The target is a calcium/calmodulin-dependent protein kinase II association-domain-containing protein from the Terrabacteria group.

Target sequence, possibly a single domain: MEGEAELWNFLERHLRSIYEGDWATYEATTHEELSLYEWFVTPHRLDGLPFHRFMVEKNWATRGRAYRLDLLEKRLQRYGDVAIFSYTLLLTVEEEAGLRHRAVNESRVAVRFPEGWKVVHVHKSPAG

Starting minibinder: SLTSDEGFLYFAKTVLKRVQDPKKIPVFIDEQIEGVFKLLRDGIKNDVEDPEIKAEAKASLEEIERIVEEYRAQ

Predicted structure:
Amino acid sequence: MEGEAELWNFLERHLRSIYEGDWATYEATTHEELSLYEWFVTPHRLDGLPFHRFMVEKNWATRGRAYRLDLLEKRLQRYGDVAIFSYTLLLTVEEEAGLRHRAVNESRVAVRFPEGWKVVHVHKSPAG
Amino acid sequence: SLTSDEGFLYFAKTVLKRVQDPKKIPVFIDEQIEGVFKLLRDGIKNDVEDPEIKAEAKASLEEIERIVEEYRAQ
Repeated sequence: MEGEAELWNFLERHLRSIYEGDWATYEATTHEELSLYEWFVTPHRLDGLPFHRFMVEKNWATRGRAYRLDLLEKRLQRYGDVAIFSYTLLLTVEEEAGLRHRAVNESRVAVRFPEGWKVVHVHKSPAG
Repeated sequence: SLTSDEGFLYFAKTVLKRVQDPKKIPVFIDEQIEGVFKLLRDGIKNDVEDPEIKAEAKASLEEIERIVEEYRAQ
């Protein structure tokens, strides 16, 4: 049975896949029926993965630039095969003009399937 | 499974369907829809590579803009 540290390692692998443009890892750690609220992309809920490949490969990715993820105020609530991750994500990216910082409050819900854990729901909101 | 370009067009078409539904274009999301316009414009300009998909996405964006402009003129 996976412990809390292993679950946080899963989440970090999932998150790094986004910013590294690693579609294979993102797809493997995400359920095909994912639901997403991401206010800075669209006001509406996105269901499924058809759009996510574009976002991972083209928009969210750092495209080889050095970056750092920091998760603040982390909380894991586990209910059997369901895990709820809550945190403030701090993203720092090295750009030509210097370091750029962004903060996002996120919650992600993951479920354990026979093939492993997968994220099934994401909600993002402003952190400042 | 869709390519990145095909996924972008899928999103543009999804937005078009939403603005064509009067229950999904409420006046209180005007600032948020501008973020959608920016994403679509930037994606067409910088990221979509297939010229046929780019043209179709641009046509979809033009129709989205027209519908939203008509809604705002009410």

All structures and binding effects here are computed predictions, not experimental measurements.

## Mutant 1

Gly7Gln, Gly43Asp and Asp47Gly together are predicted to impair binding severely, and no reliable pose emerges. In the starting binder, the two helical glycines lie just against the target, Gly7 by Pro50 and Phe51, and Gly43 by Phe54. Larger side chains may not fit there. Binder Asp47 also gives up its packing on target Phe54 and Lys58 and its salt bridge to Arg63, so the cause is not isolated. The starting design remains the current lead.

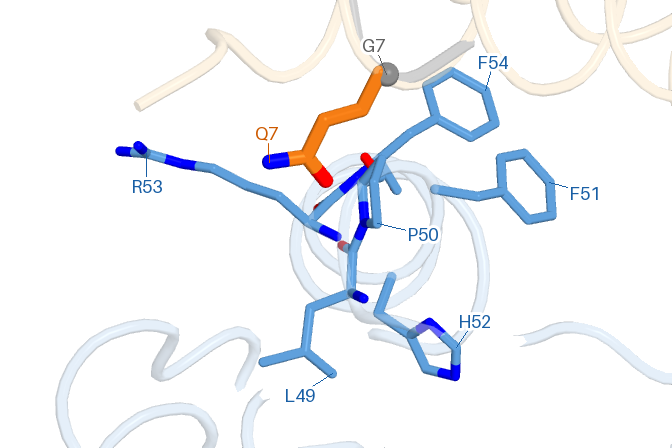
Gly7Gln near target Pro50, Phe51 and Phe54, with the mutant laid onto the earlier pose; close-ups show old side chains in gray, new ones in orange and target residues in blue. Here and below, any dashes link polar atoms that lie close in one sampled model; the description keeps to bonds found in a majority of the models.

## Mutant 2

With Val27Leu, predicted affinity rises. Val27, in a binder loop, has no consistent contact with the target, whereas leucine packs against target His44. The extra carbon probably lets a nonpolar side chain reach the histidine ring. This mutant becomes the current lead.

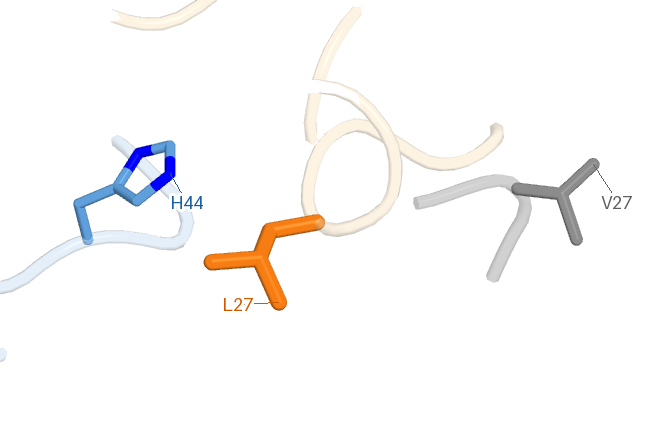
Val27Leu beside target His44, with the old binder laid onto the new pose.

## Mutant 3

Leu2Val with Phe8Ile is predicted to impair binding. Position 2, in the binder's N-terminal loop, still meets target Pro50 and adds a backbone hydrogen bond to Arg53. Position 8, in helix 1, still meets Phe54. A few contacts appear elsewhere, but binder Ser4 loses target Phe54 and Glu57, and binder Phe11 loses Thr42. The smaller, β-branched replacements may fit less well, though their effects cannot be separated. Neither is kept.

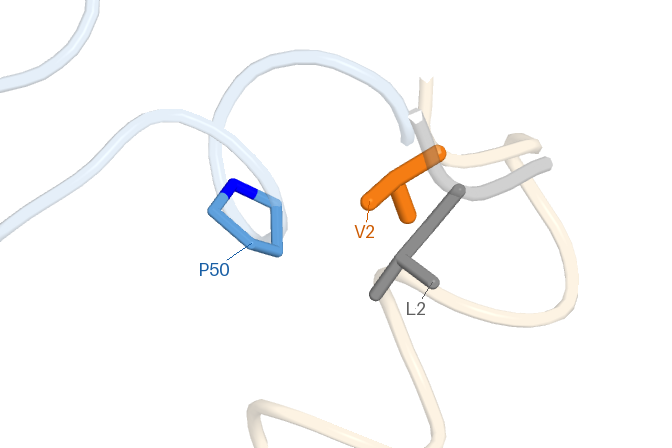
Leu2Val beside target Pro50.

## Mutant 4

Combining Ser4Glu, Lys24Asn and Glu49Gly makes predicted affinity fall steeply, leaving no dependable model of the complex. In the current lead, binder Ser4 packs on target Phe54 and hydrogen-bonds to Glu57, which could repel an incoming glutamate. Binder Glu49 forms a salt bridge with target Lys58 that glycine cannot make, while binder Lys24 only grazes His44. Any of the three could contribute, and all are dropped.

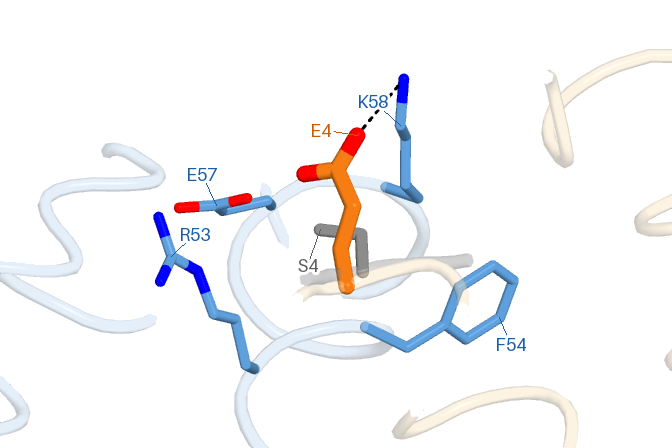
Ser4Glu near target Arg53, Phe54, Glu57 and Lys58.

## Mutant 5

Arg18Ile lowers predicted affinity. From binder helix 1, arginine packs on target His44 and hydrogen-bonds to the backbone of Arg45. Isoleucine keeps only the packing, and neighboring contacts rearrange, with both gains and losses. This stretch of target loop seems to prefer a partner that can hydrogen-bond. Arg18 stays.

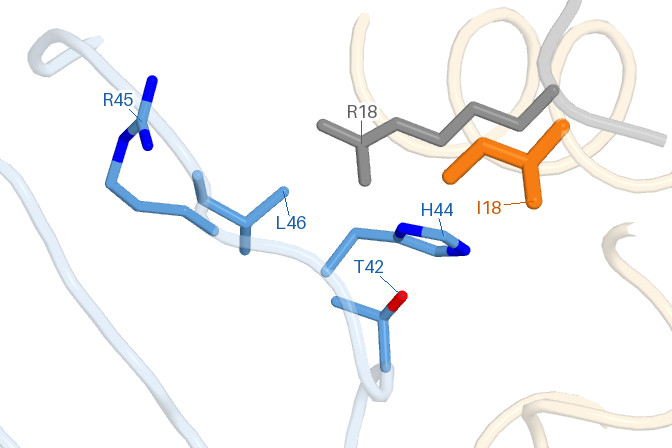
Arg18Ile by target Thr42, His44, Arg45 and Leu46.

## Mutant 6

Phe11Lys is predicted to impair binding. The binder's phenylalanine, in helix 1, lies against target Val41, Thr42, Leu46 and Phe51, and lysine retains only Phe51. A flexible, charged side chain is probably a poor match for this largely nonpolar patch. The current lead is unchanged.

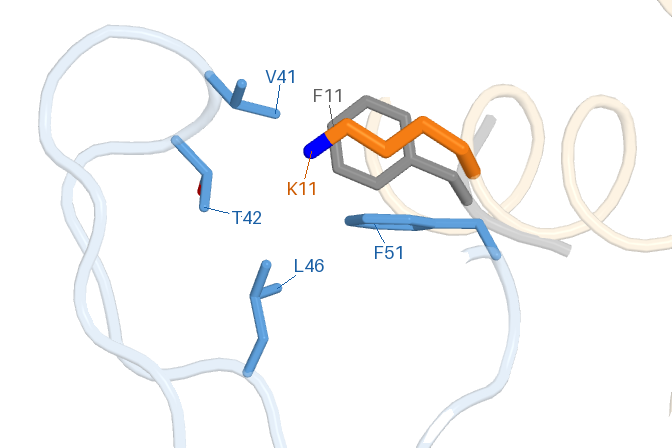
Phe11Lys among target Val41, Thr42, Leu46 and Phe51.

## Mutant 7

When Ser4Asp, Phe8Asn and Phe11Lys are made together, predicted affinity falls sharply and the binder cannot be placed with confidence. Phe11Lys is already unfavorable alone. The other edits remove the ring that packs on target Phe54 and put an acid at the position that hydrogen-bonds to target Glu57. Helix 1 plausibly becomes too polar for the surface it covers, and the set is discarded.

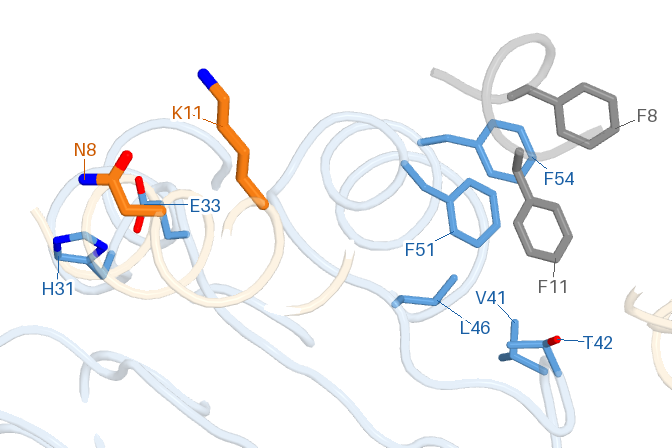
Phe11Lys and Phe8Asn near target Val41, Leu46, Phe51 and Phe54, with the mutant laid onto the earlier pose.

## Mutant 8

Leu2Phe with Gly35Asn is predicted to improve binding. Binder Leu2 meets only target Pro50, while phenylalanine spreads across Trp23, Leu49, Pro50 and Arg53 and makes a backbone hydrogen bond to Arg53. In helix 2, Gly35 has no lasting contact, but asparagine packs on target Phe40 and hydrogen-bonds to its backbone. Binder Arg18 also gains a hydrogen bond to Thr42, while Ser4 loses its hold on Phe54 and Glu57. Either edit could supply the gain, and both enter the current lead.

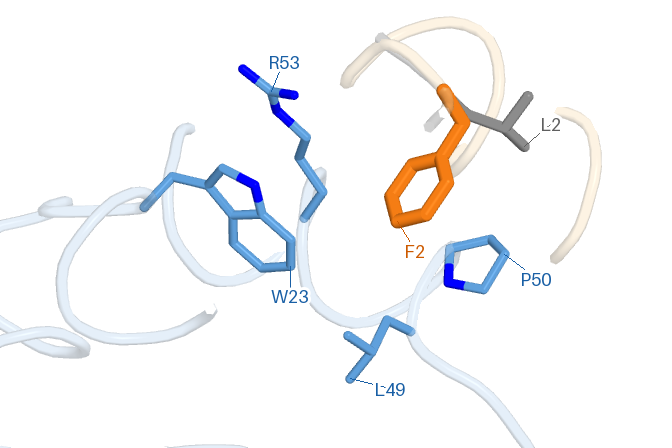
Leu2Phe among target Trp23, Leu49, Pro50 and Arg53.

## Mutant 9

Arg18Gln leaves predicted affinity about the same. Like arginine, glutamine hydrogen-bonds to target Thr42 and packs on His44. The bond to the Arg45 backbone goes, and binder Lys24 gains a backbone hydrogen bond to His44. Taken with the isoleucine result, this suggests that hydrogen bonding matters more than charge at position 18. The current lead keeps arginine.

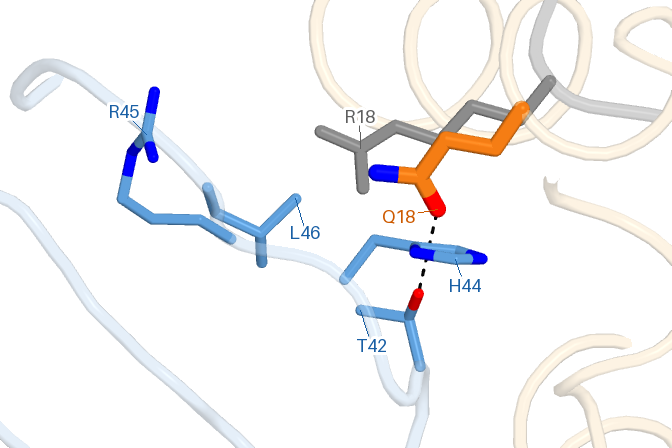
Arg18Gln by target Thr42, His44, Arg45 and Leu46.

## Mutant 10

A large fall in predicted affinity follows Phe8Tyr, Phe11His and Glu49Thr, with no trustworthy pose. Binder Phe8 packs on target Phe54, and binder Phe11 on Val41 and Phe51. Both replacements keep a ring but bring polar atoms to these hydrophobic contacts. Threonine also cannot replace binder Glu49's salt bridge to target Lys58. The individual costs are unknown, and none of the edits is retained.

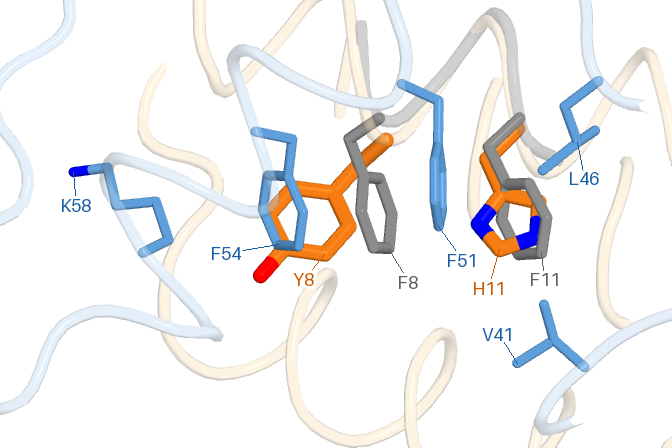
Phe11His and Phe8Tyr near target Val41, Leu46, Phe51 and Phe54, with the mutant laid onto the earlier pose.

## Mutant 11

Gln20Lys with Val36Ala is predicted to have little effect on binding. Binder position 20, in helix 1, makes no regular target contact with either side chain. In helix 2, Val36 packs on target Val41, which alanine only brushes, while binder Phe11 picks up Leu46. The valine's packing appears dispensable in this combination. The current lead stands.

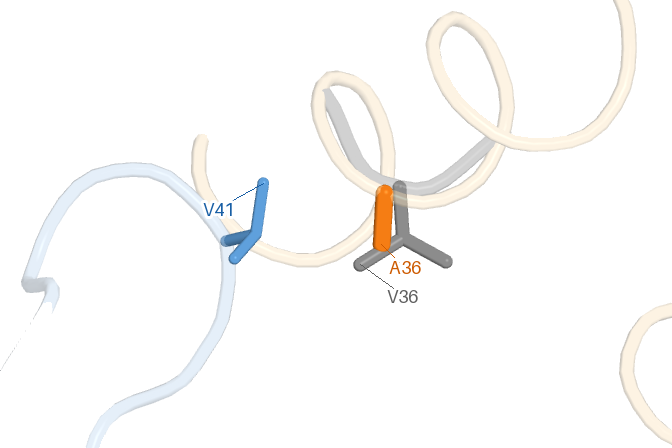
Val36Ala beside target Val41.

## Mutant 12

Predicted affinity falls with Asn35Arg. Arginine packs on target Trp39 and Phe40 but lacks asparagine's hydrogen bond to the Phe40 backbone. Nearby, binder Arg18 and Phe28 lose Thr42, and Gln32 loses Val41. A short amide seems to suit this loop's backbone better than a long, charged side chain that touches more residues. Asn35 is retained.

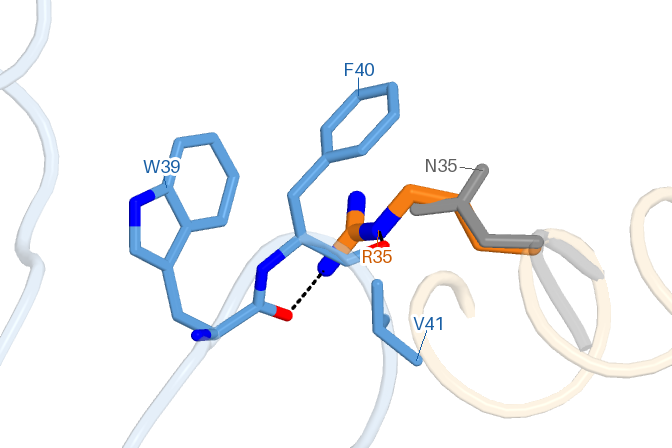
Asn35Arg by target Trp39, Phe40 and Val41.

## Mutant 13

Asp47Leu, in binder helix 2, is predicted to impair binding. The aspartate packs on target Phe54 and Lys58 and forms a salt bridge with Arg63. Leucine keeps Phe54 and makes a backbone hydrogen bond to Lys58, but cannot pair with a charge. An acid may simply suit these basic surroundings better, although contacts shift elsewhere too. The edit is set aside.

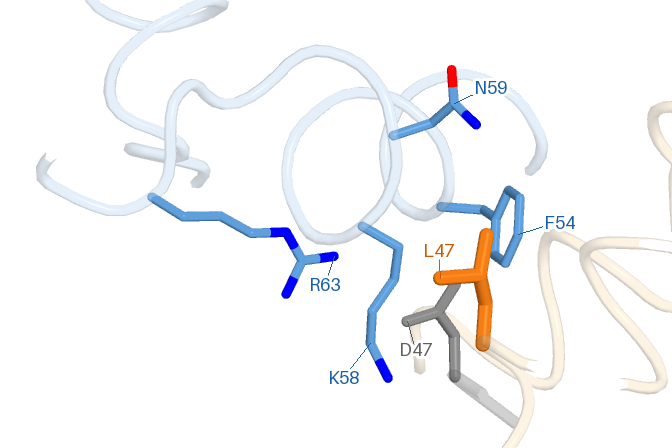
Binder Asp47Leu near target Phe54, Lys58, Asn59 and Arg63.

## Mutant 14

Ser4Trp, Tyr10Ile and Gln32Val are together predicted to impair binding greatly, and the pose becomes uncertain. In the current lead, binder Tyr10 packs on target Pro50 and hydrogen-bonds to the backbone of target Asp47. Binder Gln32 bonds to the Trp39 backbone and packs on Val41 and Thr42. Neither new side chain can make such bonds, and tryptophan may crowd the target helix that Ser4 only skims. These possibilities are not separated, and all three edits are dropped.

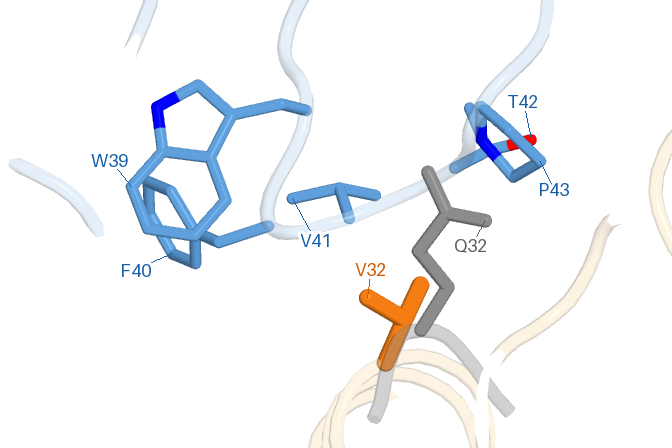
Gln32Val along the target loop from Trp39 to Pro43.

## Mutant 15

With Phe2Leu, Phe11Ile and Leu27Gln, predicted affinity is roughly unchanged. Binder Leu2 keeps target Pro50 and the backbone bond to Arg53 but loses the ring's wider packing. Ile11 leaves Val41 and lies against Phe51, Phe54 and Met55. Gln27 preserves the packing on Pro43 and His44 and adds a hydrogen bond to His44. Gains may offset losses, but the aromatic rings at 2 and 11 appear replaceable in this setting. The current lead carries on without these edits.

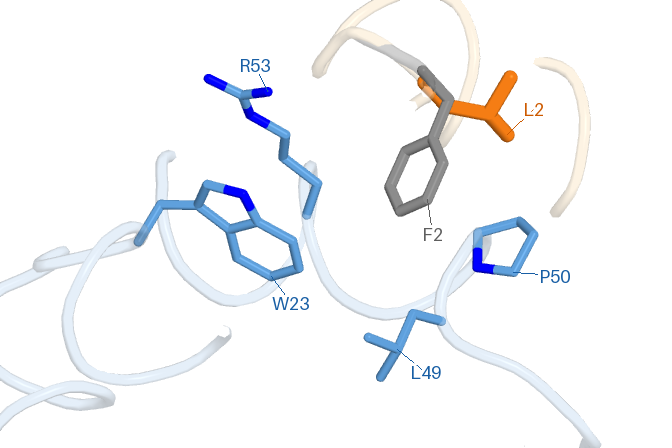
Phe2Leu among target Trp23, Leu49, Pro50 and Arg53.

## Mutant 16

Lys24Thr is predicted to impair binding. Both side chains pack on target His44 from a binder loop, and no other contact changes, so the contacts do not explain the result. Lys24 stays.

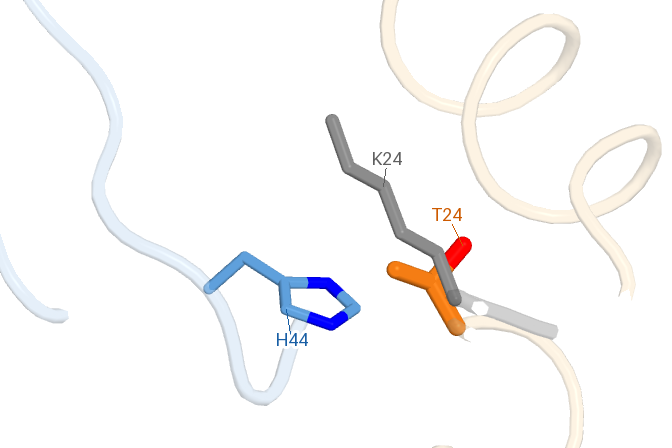
Lys24Thr beside target His44.

## Mutant 17

Gln32Asp brings a fall in predicted affinity. From binder helix 2, glutamine hydrogen-bonds to the target Trp39 backbone and packs on Val41 and Thr42, whereas aspartate meets only Pro43. Binder Arg18 also loses its bond to Thr42. Aspartate is shorter and has no side-chain hydrogen-bond donor, which probably makes it a poorer partner for this loop. The current lead keeps Gln32.

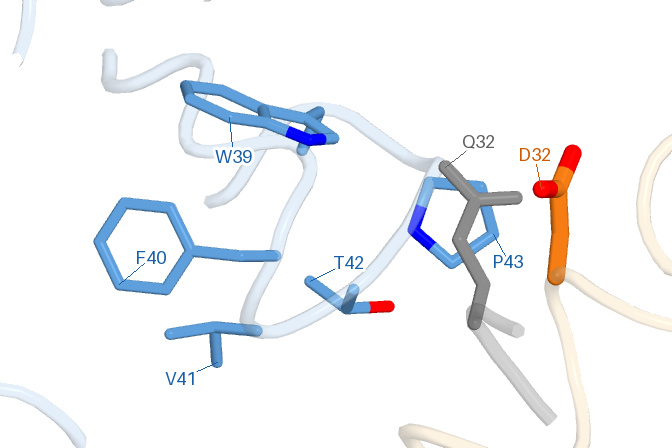
Gln32Asp along the target loop from Trp39 to Pro43.

## Mutant 18

For Lys24Tyr with Leu27Ile, predicted affinity falls a long way. Binder Tyr24 still packs on target His44, but Ile27 keeps only Pro43 of leucine's two partners, Pro43 and His44. Binder Arg18 and Phe28 lose Thr42, and Gln32 loses Val41. The added bulk at 24 or the earlier branching at 27 may unseat the binder loop. Neither edit is carried forward.

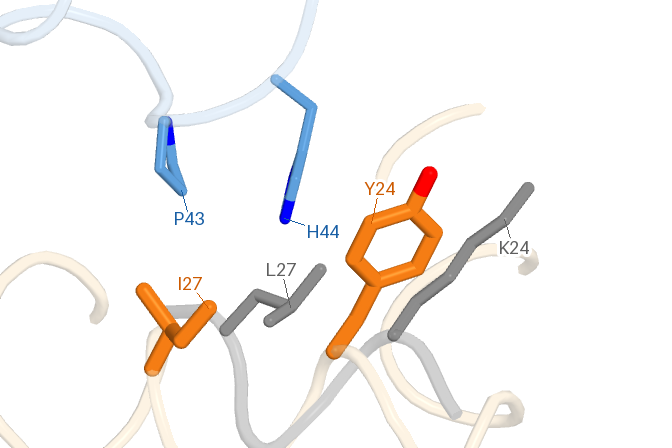
Leu27Ile and Lys24Tyr by target Pro43 and His44.

## Mutant 19

Phe8Leu, Arg18Gln and Arg66Lys together are predicted to improve binding. Binder Leu8 packs on target Phe54, as phenylalanine did. Gln18 keeps Thr42 and His44 but not the Arg45 backbone, and binder Lys24 again gains a backbone bond to His44. Position 66, in helix 3, has no consistent target contact before or after, and binder Asp47 loses its salt bridge to Arg63. Arg18Gln alone makes little difference, so the gain presumably involves the other edits, but the contacts do not show how. All three join the current lead.

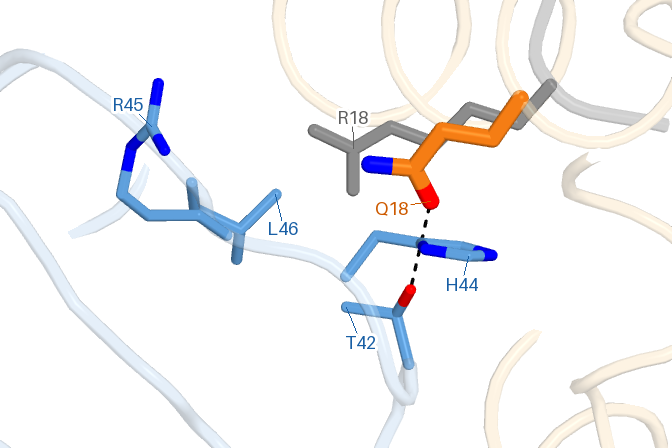
Arg18Gln by target Thr42, His44, Arg45 and Leu46.

## The final design

Mutant 19 is the best design overall, with a confidently modelled interface and predicted affinity far above the start. It carries Leu2Phe, Phe8Leu, Arg18Gln, Val27Leu, Gly35Asn and Arg66Lys.

Final sequence: SFTSDEGLLYFAKTVLKQVQDPKKIPLFIDEQIENVFKLLRDGIKNDVEDPEIKAEAKASLEEIEKIVEEYRAQ

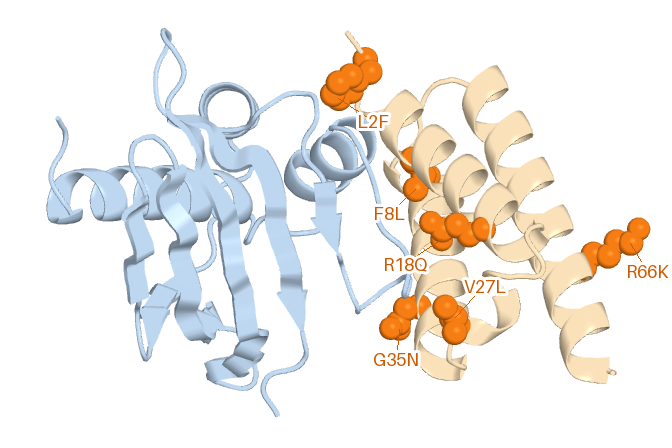
The whole final complex, with the target in pale blue, the binder in pale orange and side chains that differ from the start as orange spheres.

## What this target wants

The predictions favor nonpolar side chains over the target's helical surface. Binder Phe2 covers Trp23, Leu49, Pro50 and Arg53, binder Leu8 meets Phe54, and binder Phe11 spans Val41 and Phe51, with binder Leu39 against Met55. Aromaticity seems optional at 2, 8 and 11, but every mutant with a more polar residue at 8 or 11 fares worse. Binder Tyr10 adds packing on Pro50 and a bond to the target backbone. Binder position 47, beside Lys58, favors aspartate over leucine, even though its salt bridge is absent from the final model.

Along the target loop from Trp39 to Arg45, the predictions favor hydrogen-bonding side chains of suitable length: binder Gln32 and Asn35 for the backbone, and glutamine or arginine at 18 for Thr42. Around target Pro43 and His44, the packing comes from binder Lys24, Phe28 and Leu27, with glutamine tolerated at 27 in one combination.

The clearest edits to avoid are those predicted to impair binding on their own: lysine at binder position 11, isoleucine at 18, threonine at 24, aspartate at 32, arginine at 35 and leucine at 47. Replacing Ser4, Gly7, Gly43 or Glu49 also looks risky, though that evidence comes only from combined edits.